Q: The target is a DUF1232 domain-containing protein from Halomonas, and the binder is a nanobody.

Target: MINFHYQAYAKHFSNRAFWKKVKSLPGTFRDLIYYAKLLWYVMQEPGVPVAMKAAAVGALGYLISPVDMVPDVLPGGLVDDLAVVMSVLKMLDAYITPDMRRRARE

Starting nanobody: EVQLVESGGGLVQPGRSLTLSCAASGFEIDIYRMGWYRQAPGKQRELVAAITAIGADYADSVKGRFTISRDNAKNSIYLQMNSLRPEDTALYYCARIGHGTRGGLNVWGQGTQVTVSS

This is the structural model for those sequences.
Amino acid sequence: MINFHYQAYAKHFSNRAFWKKVKSLPGTFRDLIYYAKLLWYVMQEPGVPVAMKAAAVGALGYLISPVDMVPDVLPGGLVDDLAVVMSVLKMLDAYITPDMRRRARE
Amino acid sequence: EVQLVESGGGLVQPGRSLTLSCAASGFEIDIYRMGWYRQAPGKQRELVAAITAIGADYADSVKGRFTISRDNAKNSIYLQMNSLRPEDTALYYCARIGHGTRGGLNVWGQGTQVTVSS
Repeated sequence: MINFHYQAYAKHFSNRAFWKKVKSLPGTFRDLIYYAKLLWYVMQEPGVPVAMKAAAVGALGYLISPVDMVPDVLPGGLVDDLAVVMSVLKMLDAYITPDMRRRARE
Repeated sequence: EVQLVESGGGLVQPGRSLTLSCAASGFEIDIYRMGWYRQAPGKQRELVAAITAIGADYADSVKGRFTISRDNAKNSIYLQMNSLRPEDTALYYCARIGHGTRGGLNVWGQGTQVTVSS
């Protein structure tokens, strides 16, 4: 798990901002798009603990964040969007269903 | 300290096979896009293969001959290279591939030489 302060980025998250960002990404970000969408579906599952939902909101808020709002230097250098999203998905693995995976591919 | 250490390079005849290995330390590979690049003398470094949890991508020149794989328990990736050709001769680099919308830096290994010659 990467050392990442998810709370700092939660303010950038909204459903509207998330989907706008995802639609704007070029096809070279296919993997990131898939995992970001998967995280969005998983975090809405009723059984997910509040702390894990907060981490998910922070991770997606980070993805949405403007370039000038992201520090140039974080622990481990520039923080990879995919790694941030995947770190939270790893914590949420037990909540991921085949249906969520199918929807994330669409 | 983040490190990538390649092994398995060597001199082989055309048509033969080699397996390259890359051991990662200082981070867990399972949350990153990982891959192999190569650089022939006088040429630019080019992506050969990349892998995430959802699949692998290959350069057109190696499709059907090379297979990338990962072993999260060993924190390692591999490149199985079959039906080797002289044009596959290059220094092969393991990489943690930056995958961010705001940029990102690759982390590189030192490289392992593959030479395909009669």

How does the starting design sit?

A: All three binding loops take part. Numbering runs sequentially along each chain, with no antibody scheme. In CDR1, Glu28 and Asp30 form salt bridges with target Lys90, while Ile31 and Tyr32 rest on target Ala83. In CDR2, Thr52 hydrogen-bonds to target Asp31, and Ile54 lies against target Asp31, Tyr34 and Tyr35. In CDR3, His99 nestles among target Phe29, Leu32 and Leu82, while Thr101 and Arg102 engage target Asp81. Every structure and outcome here is computed, not measured in an assay.

Q: That design is the incumbent. Does a trial of Asp30→Asn, Arg33→Gln and Thr52→Ser lose or gain affinity?

A: It is predicted to lose a great deal. No reliable pose emerges to show the new contacts. Neutralising binder Asp30 removes its salt bridge to target Lys90, which may contribute.

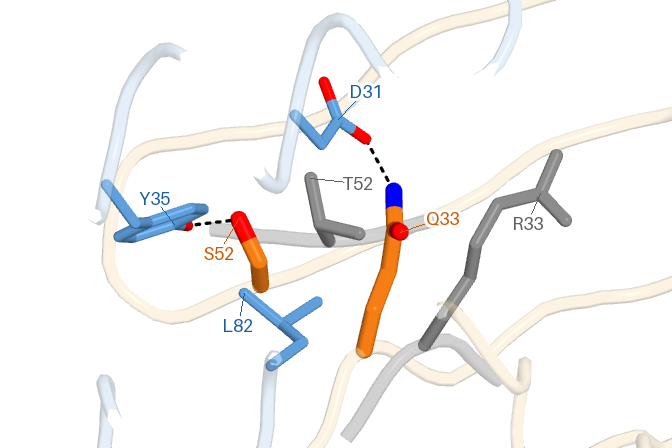
Thr52→Ser and Arg33→Gln near target Asp31, Tyr35 and Leu82, with old side chains gray, new ones orange and target residues blue. In every panel, a dashed line is a polar contact in that particular model; some don't hold up in repeat predictions, and the text doesn't count them.

Q: Do Tyr32→Leu and Asp57→Tyr make a weaker or stronger partner?

A: Much weaker, the prediction suggests, with no dependable pose. Binder Asp57 sits near the like-charged target Asp31, but any relief from removing that charge seems outweighed, perhaps by losing the Tyr32 ring over target Ala83.

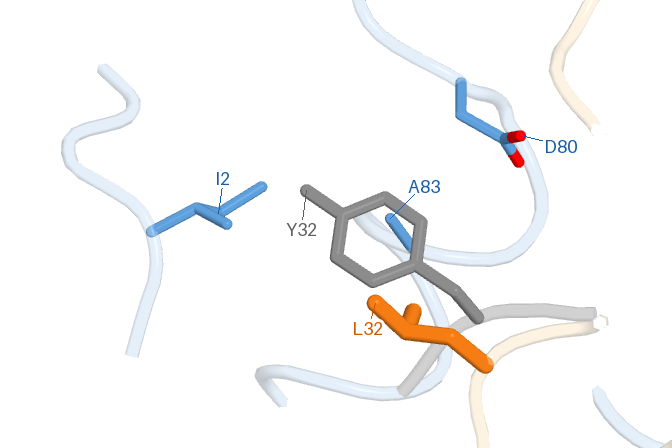
Tyr32→Leu laid onto the incumbent's pose, near target Ile2, Asp80 and Ala83.

Q: Are Glu28→Gln, Asp30→Tyr and Ala53→Leu an upgrade or a downgrade?

A: A large predicted downgrade. The variant cannot be placed reliably, but both acids that pair with target Lys90 are gone, a plausible cost.

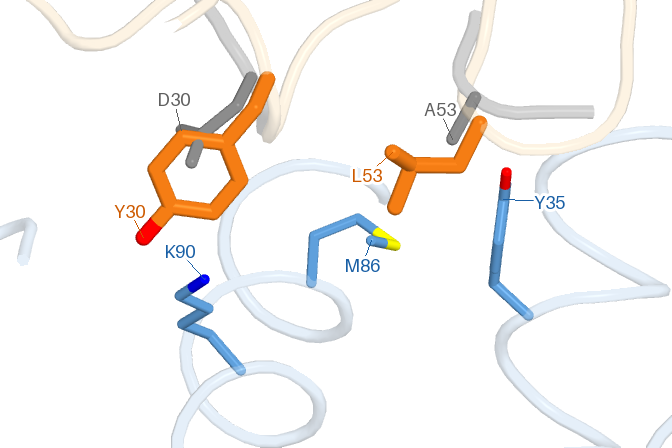
Asp30→Tyr and Ala53→Leu near target Tyr35, Met86 and Lys90.

Q: Would it bind better or worse after Tyr32→Ile and Ala53→Trp?

A: Far worse, as modelled, and the pose is uncertain. Binder Ala53 only grazes target Tyr35, yet there may be no room for tryptophan. Losing Tyr32 could matter as much.

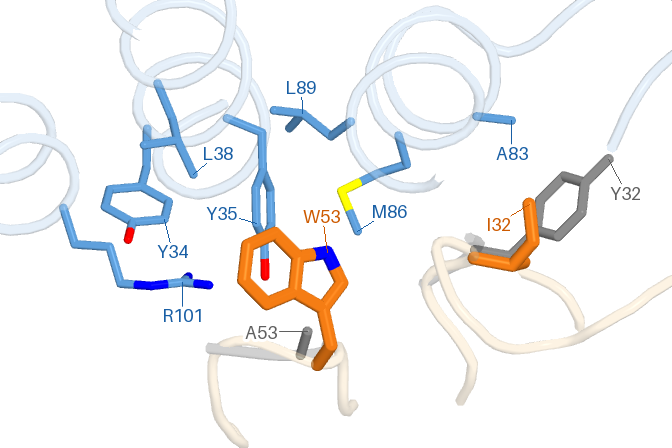
Ala53→Trp and Tyr32→Ile laid onto the incumbent's pose, near target Tyr35, Ala83 and Met86.

Q: How do Thr52→Val, Ile54→Leu and Ile97→Thr affect the bound state?

A: It is predicted to be stabilised, and this becomes the incumbent. Val52 gives up threonine's hydrogen bond to target Asp31 and packs against target Tyr35 and Met86. Residue 54 leaves the target's Tyr34 and Tyr35 for its helical Met86, Leu89, Lys90 and Asp93. Residue 97 still just brushes target Asp80. CDR2 seems to find a better nonpolar fit around target Met86, though no single edit can take the credit.

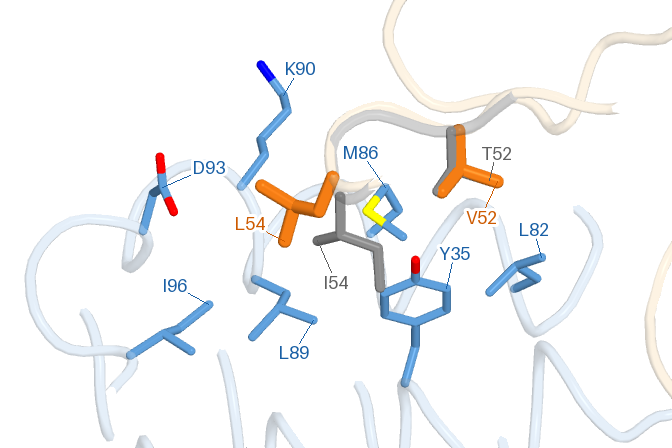
Ile54→Leu and Thr52→Val near target Tyr35, Met86, Leu89 and Lys90, with the old binder laid onto the new pose.

Q: Is affinity lost or gained with Gly100→Asn and Arg102→Tyr?

A: The computed loss is large. Asn100 adds packing against target Asp80 and Asp81, and Tyr102 reaches target Val67, Leu78 and Val79. But arginine's salt bridge to target Asp81 disappears, along with its hydrogen bonds to the backbone of target Tyr62, Ser65 and Pro66. A neutral ring probably cannot replace that network.

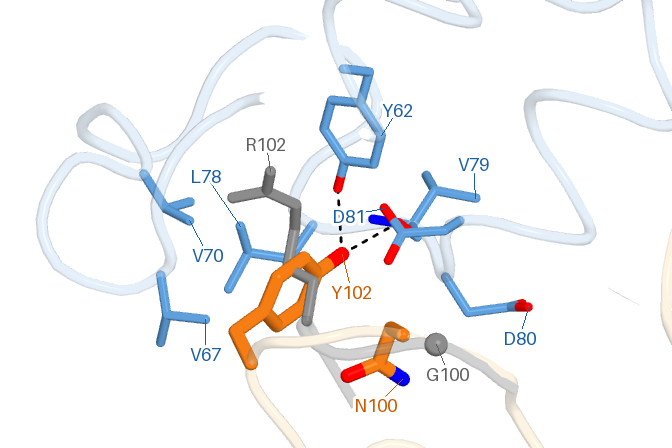
Arg102→Tyr and Gly100→Asn near target Tyr62, Val67, Asp80 and Asp81.

Q: Is the variant with His99→Gln and Gly100→Asn a weaker or stronger partner?

A: Stronger, by prediction, and both edits join the incumbent. Gln99 keeps histidine's packing and hydrogen-bonds to the backbone of target Thr28 and Asp31 as well as Leu32. Its flexible amide may reach backbone groups that a rigid ring cannot. Asn100 settles against target Asp80. Their contributions aren't separated, but Asn100's presence here points to Tyr102 as the previous trial's problem.

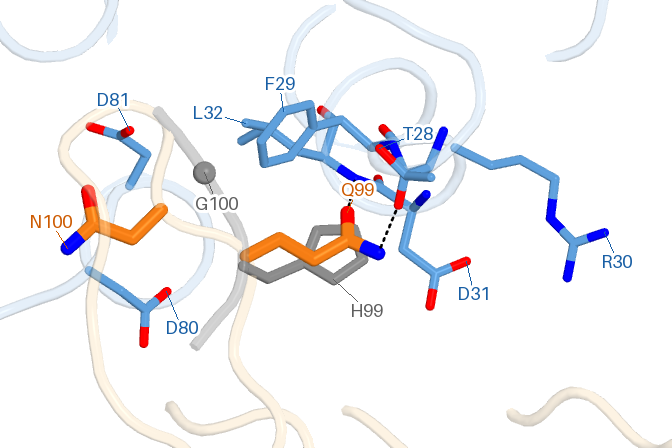
His99→Gln and Gly100→Asn near target Thr28, Asp31, Leu32 and Asp80.

Q: Upgrade or downgrade for Gly26→Lys, Tyr32→Met and Leu54→Lys?

A: A steep downgrade in predicted binding. Met32 still touches target Ala83 and Lys26 stays peripheral, but Lys54 loses leucine's packing. A positive charge may be unwelcome near target Lys90.

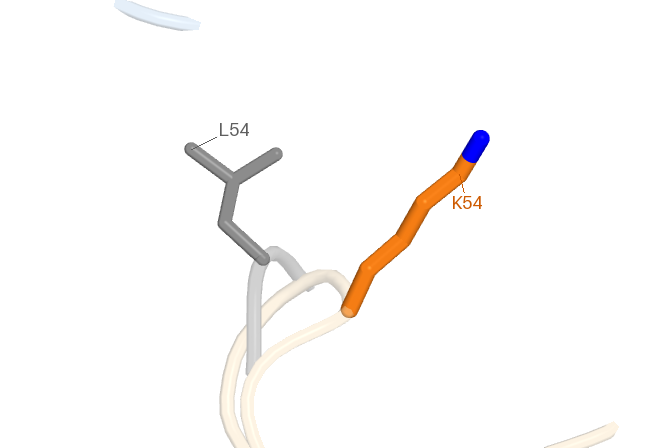
Leu54→Lys, with the old binder laid onto the new pose and no target residue close enough to draw.

Q: Would binding be better or worse after Leu54→Glu, Gly55→Tyr and Thr101→Tyr?

A: It is expected to be much worse. Tyr101 adds hydrogen bonds to target Lys21 and the backbone of target Leu63 and Ser65, but loses threonine's side-chain bond to target Asp81. Glu54 and Tyr55 hardly reach the target. New CDR3 contacts apparently don't offset the losses.

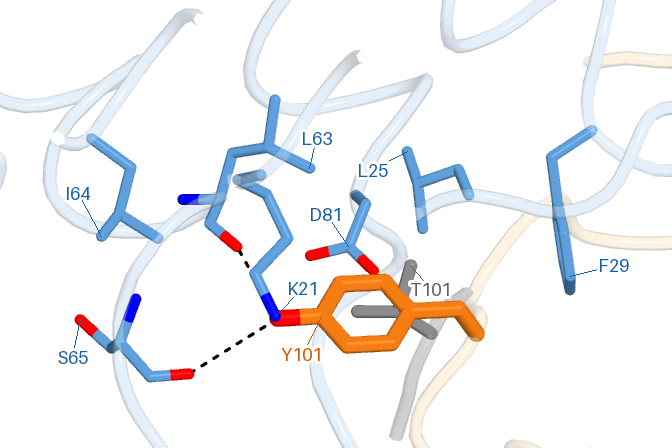
Thr101→Tyr near target Lys21, Leu63, Ser65 and Asp81.

Q: What do Ile31→Leu and Arg102→Tyr do to the bound state?

A: They strongly destabilise it in the prediction, leaving no trustworthy pose. Binder Ile31 fits against target Ile2, Ala83, Ser87 and Lys90, and leucine may fit differently, but the lost arginine is again a suspect.

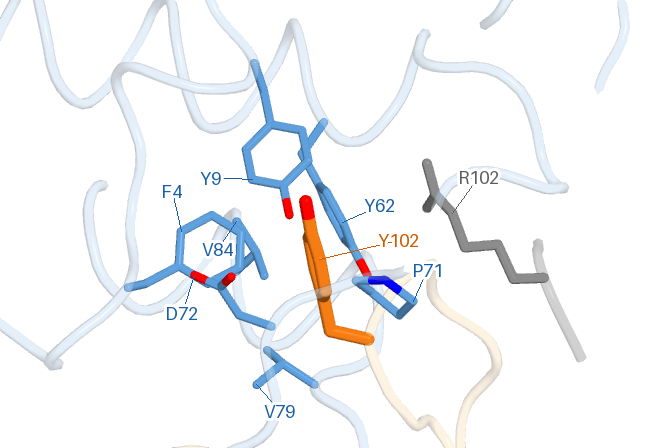
Arg102→Tyr laid onto the incumbent's pose, near target Tyr62, Pro71 and Val79.

Q: Does a trial of Tyr32→Val and Arg96→Asp lose or gain affinity?

A: It loses heavily, as computed. Val32 no longer holds target Ala83, and Asp96 lacks arginine's hydrogen bond to the backbone of target Gly76. Neither finds a lasting contact instead.

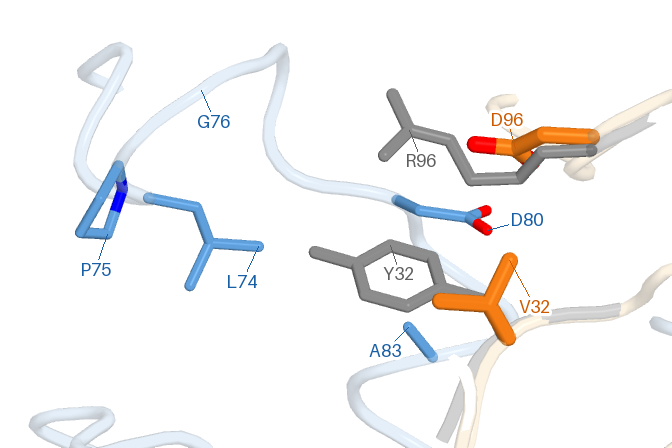
Tyr32→Val and Arg96→Asp near target Gly76, Asp80 and Ala83.

Q: Weaker or stronger with Arg33→His, Gly55→Trp and Gly98→Lys?

A: Far weaker by prediction, without a settled pose. In the incumbent, Arg33 forms a salt bridge with target Asp31 and leans on target Leu82. Shorter, mostly neutral histidine is unlikely to do both, and replacing the glycines could add crowding.

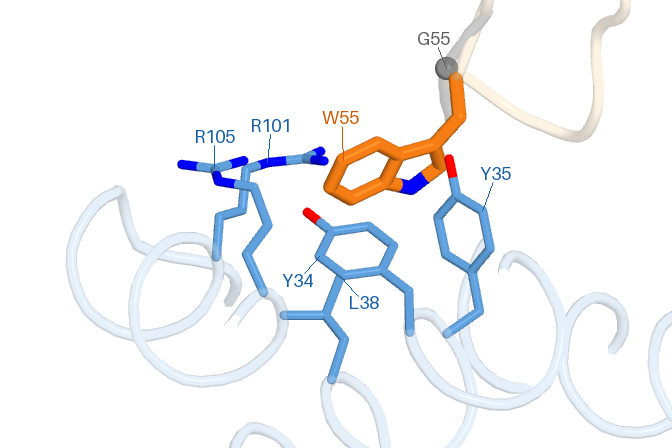
Gly55→Trp laid onto the incumbent's pose, near target Tyr34, Tyr35 and Arg105.

Q: Are Tyr32→Asn and Arg102→Ile an upgrade or a downgrade?

A: A major modelled downgrade. The new contacts are uncertain, but isoleucine's side chain can neither pair with target Asp81 nor donate hydrogen bonds as arginine does.

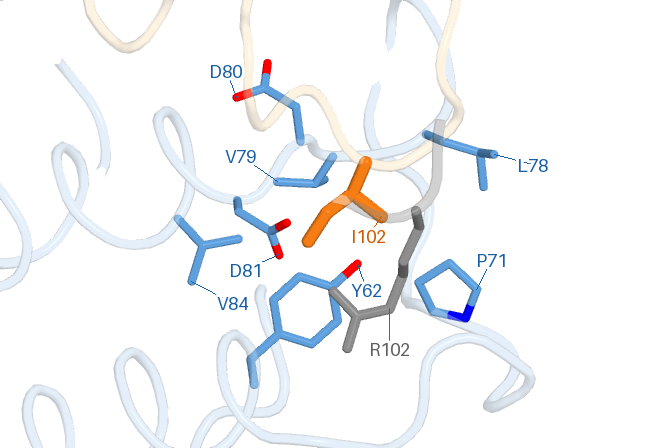
Arg102→Ile laid onto the incumbent's pose, near target Tyr62, Val79 and Asp81.

Q: Would it bind better or worse after Glu28→Asp, Arg33→Ala and Arg102→Lys?

A: Much worse, the prediction says. Lys102 keeps the salt bridge to target Asp81 and the bond to target Tyr62's backbone, but loses those to target Ser65. Ala33 gives up the bridge to target Asp31, while residue 28 has no stable contact before or after. Charge alone may not suffice at 102, though losing Arg33 could also explain the result.

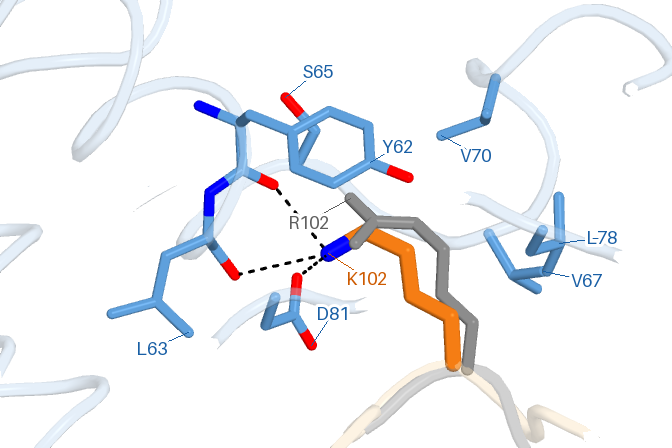
Arg102→Lys near target Tyr62, Ser65, Val67 and Asp81.

Q: How would you characterise the bound state after Leu54→Phe, Asp57→His and Arg102→Trp?

A: Greatly destabilised, as modelled. With no credible pose, contacts cannot explain it, though the binder again lacks its charged partner for target Asp81.

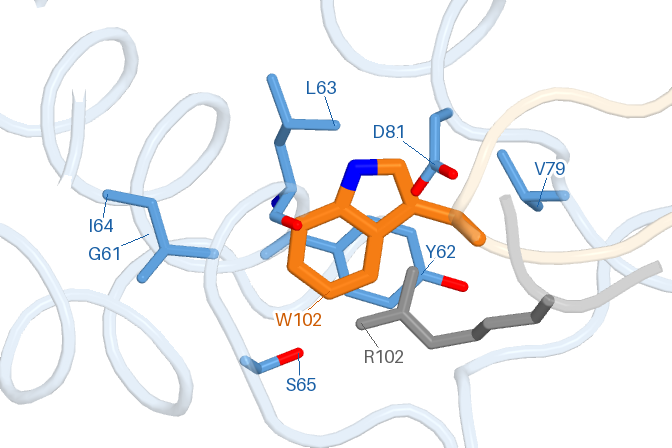
Arg102→Trp laid onto the incumbent's pose, near target Tyr62, Ser65 and Asp81.

Q: Do Leu54→Gly and Thr101→Ile lose or gain affinity?

A: They lose much of the predicted affinity. Gly54 has no side chain to pack, and binder Val52 and Ala53 also let go of target Met86. Ile101 adds contact with target Leu63 but lacks the hydroxyl that bonds to target Asp81. The wider loosening of CDR2 may be the larger cost.

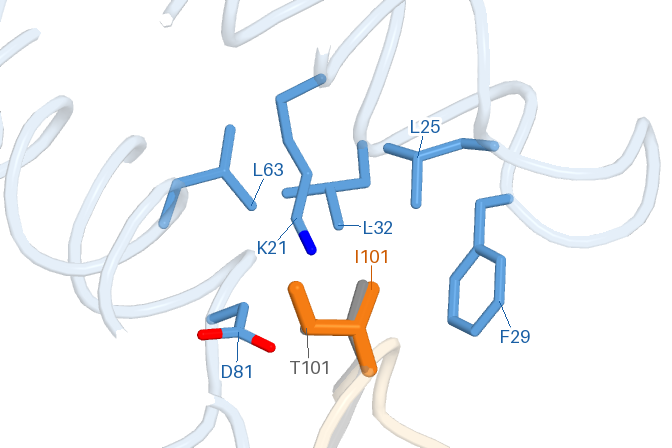
Thr101→Ile near target Leu25, Phe29, Leu63 and Asp81.

Q: Do Tyr32→Asp and Gly55→Thr give a weaker or stronger partner?

A: A much weaker one is predicted, in a different pose. Asp32 loses tyrosine's contact with target Ala83, and Thr55 only skims target Val79. The new acid might be repelled by nearby target Asp80.

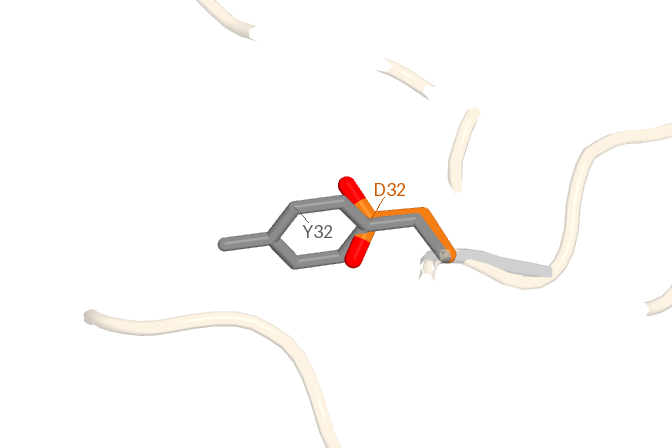
Tyr32→Asp, with the old binder laid onto the new pose and no target residue close enough to draw.

Q: Upgrade or downgrade for Val52→Ile and Leu54→Ile?

A: A large computed downgrade. Both positions leave target Met86: Ile52 lies against target Tyr35 and Leu82, and Ile54 returns to target Tyr34 and Tyr35. Everything stays nonpolar, so size and branching seem to matter.

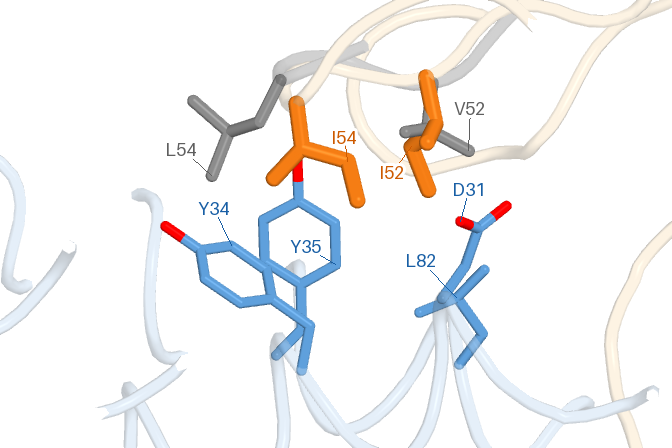
Leu54→Ile and Val52→Ile near target Tyr34, Tyr35 and Leu82, with the old binder laid onto the new pose.

Q: Would it bind better or worse after Leu54→Asp, Gly98→His and Thr101→Val?

A: Neither; predicted binding is similar, and the incumbent stays. Asp54 loses leucine's packing, His98 only brushes target Asp80, and Val101 trades the side-chain bond to target Asp81 for contact with target Leu63. Binder Glu28 regains its salt bridge to target Lys90, which may help compensate. So neither Leu54 nor the Thr101 hydroxyl looks indispensable.

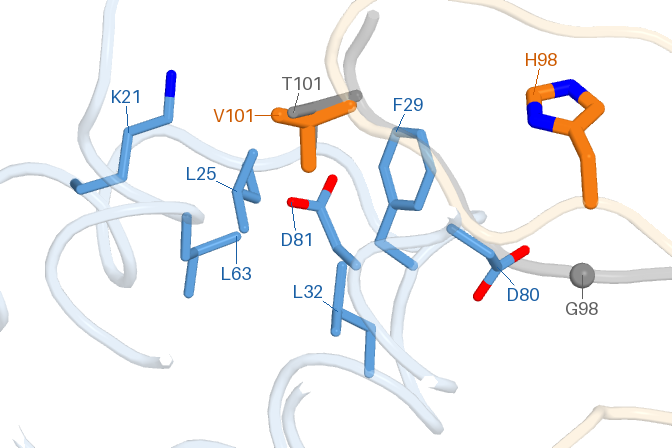
Thr101→Val and Gly98→His near target Phe29, Leu63, Asp80 and Asp81.

Q: Which design is best overall?

A: The one carrying Thr52→Val, Ile54→Leu, Ile97→Thr, His99→Gln and Gly100→Asn. It is predicted to bind far better than the start, with a confidently modelled interface.

Its sequence: EVQLVESGGGLVQPGRSLTLSCAASGFEIDIYRMGWYRQAPGKQRELVAAIVALGADYADSVKGRFTISRDNAKNSIYLQMNSLRPEDTALYYCARTGQNTRGGLNVWGQGTQVTVSS

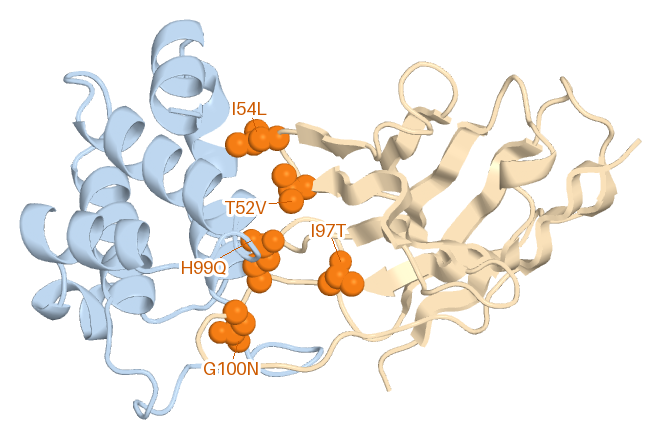
The final complex, with the target pale blue, the binder pale orange and side chains that differ from the start as orange spheres.

Q: What does this target want from a binder?

A: In CDR3, the predictions favor hydrogen-bond donors: Arg102 pairing with target Asp81 while bonding to the target backbone, and Gln99 reaching the backbone around target Leu32, with Asn100 alongside. Position 101 suits a small side chain against target Leu25 and Phe29.

In CDR2, they favor Val52, Ala53 and Leu54 around target Met86, although one combination tolerates aspartate at 54. In CDR1, they favor Ile31 and Tyr32 over target Ala83, flanked by charge pairs: Asp30 with target Lys90, and Arg33 with target Asp31.

They disfavor replacing binder Arg102, Tyr32 or Arg33, adding bulk at 53 or 55, and using isoleucine at both 52 and 54. Every trial combines edits, so these preferences are inferred from patterns rather than isolated effects.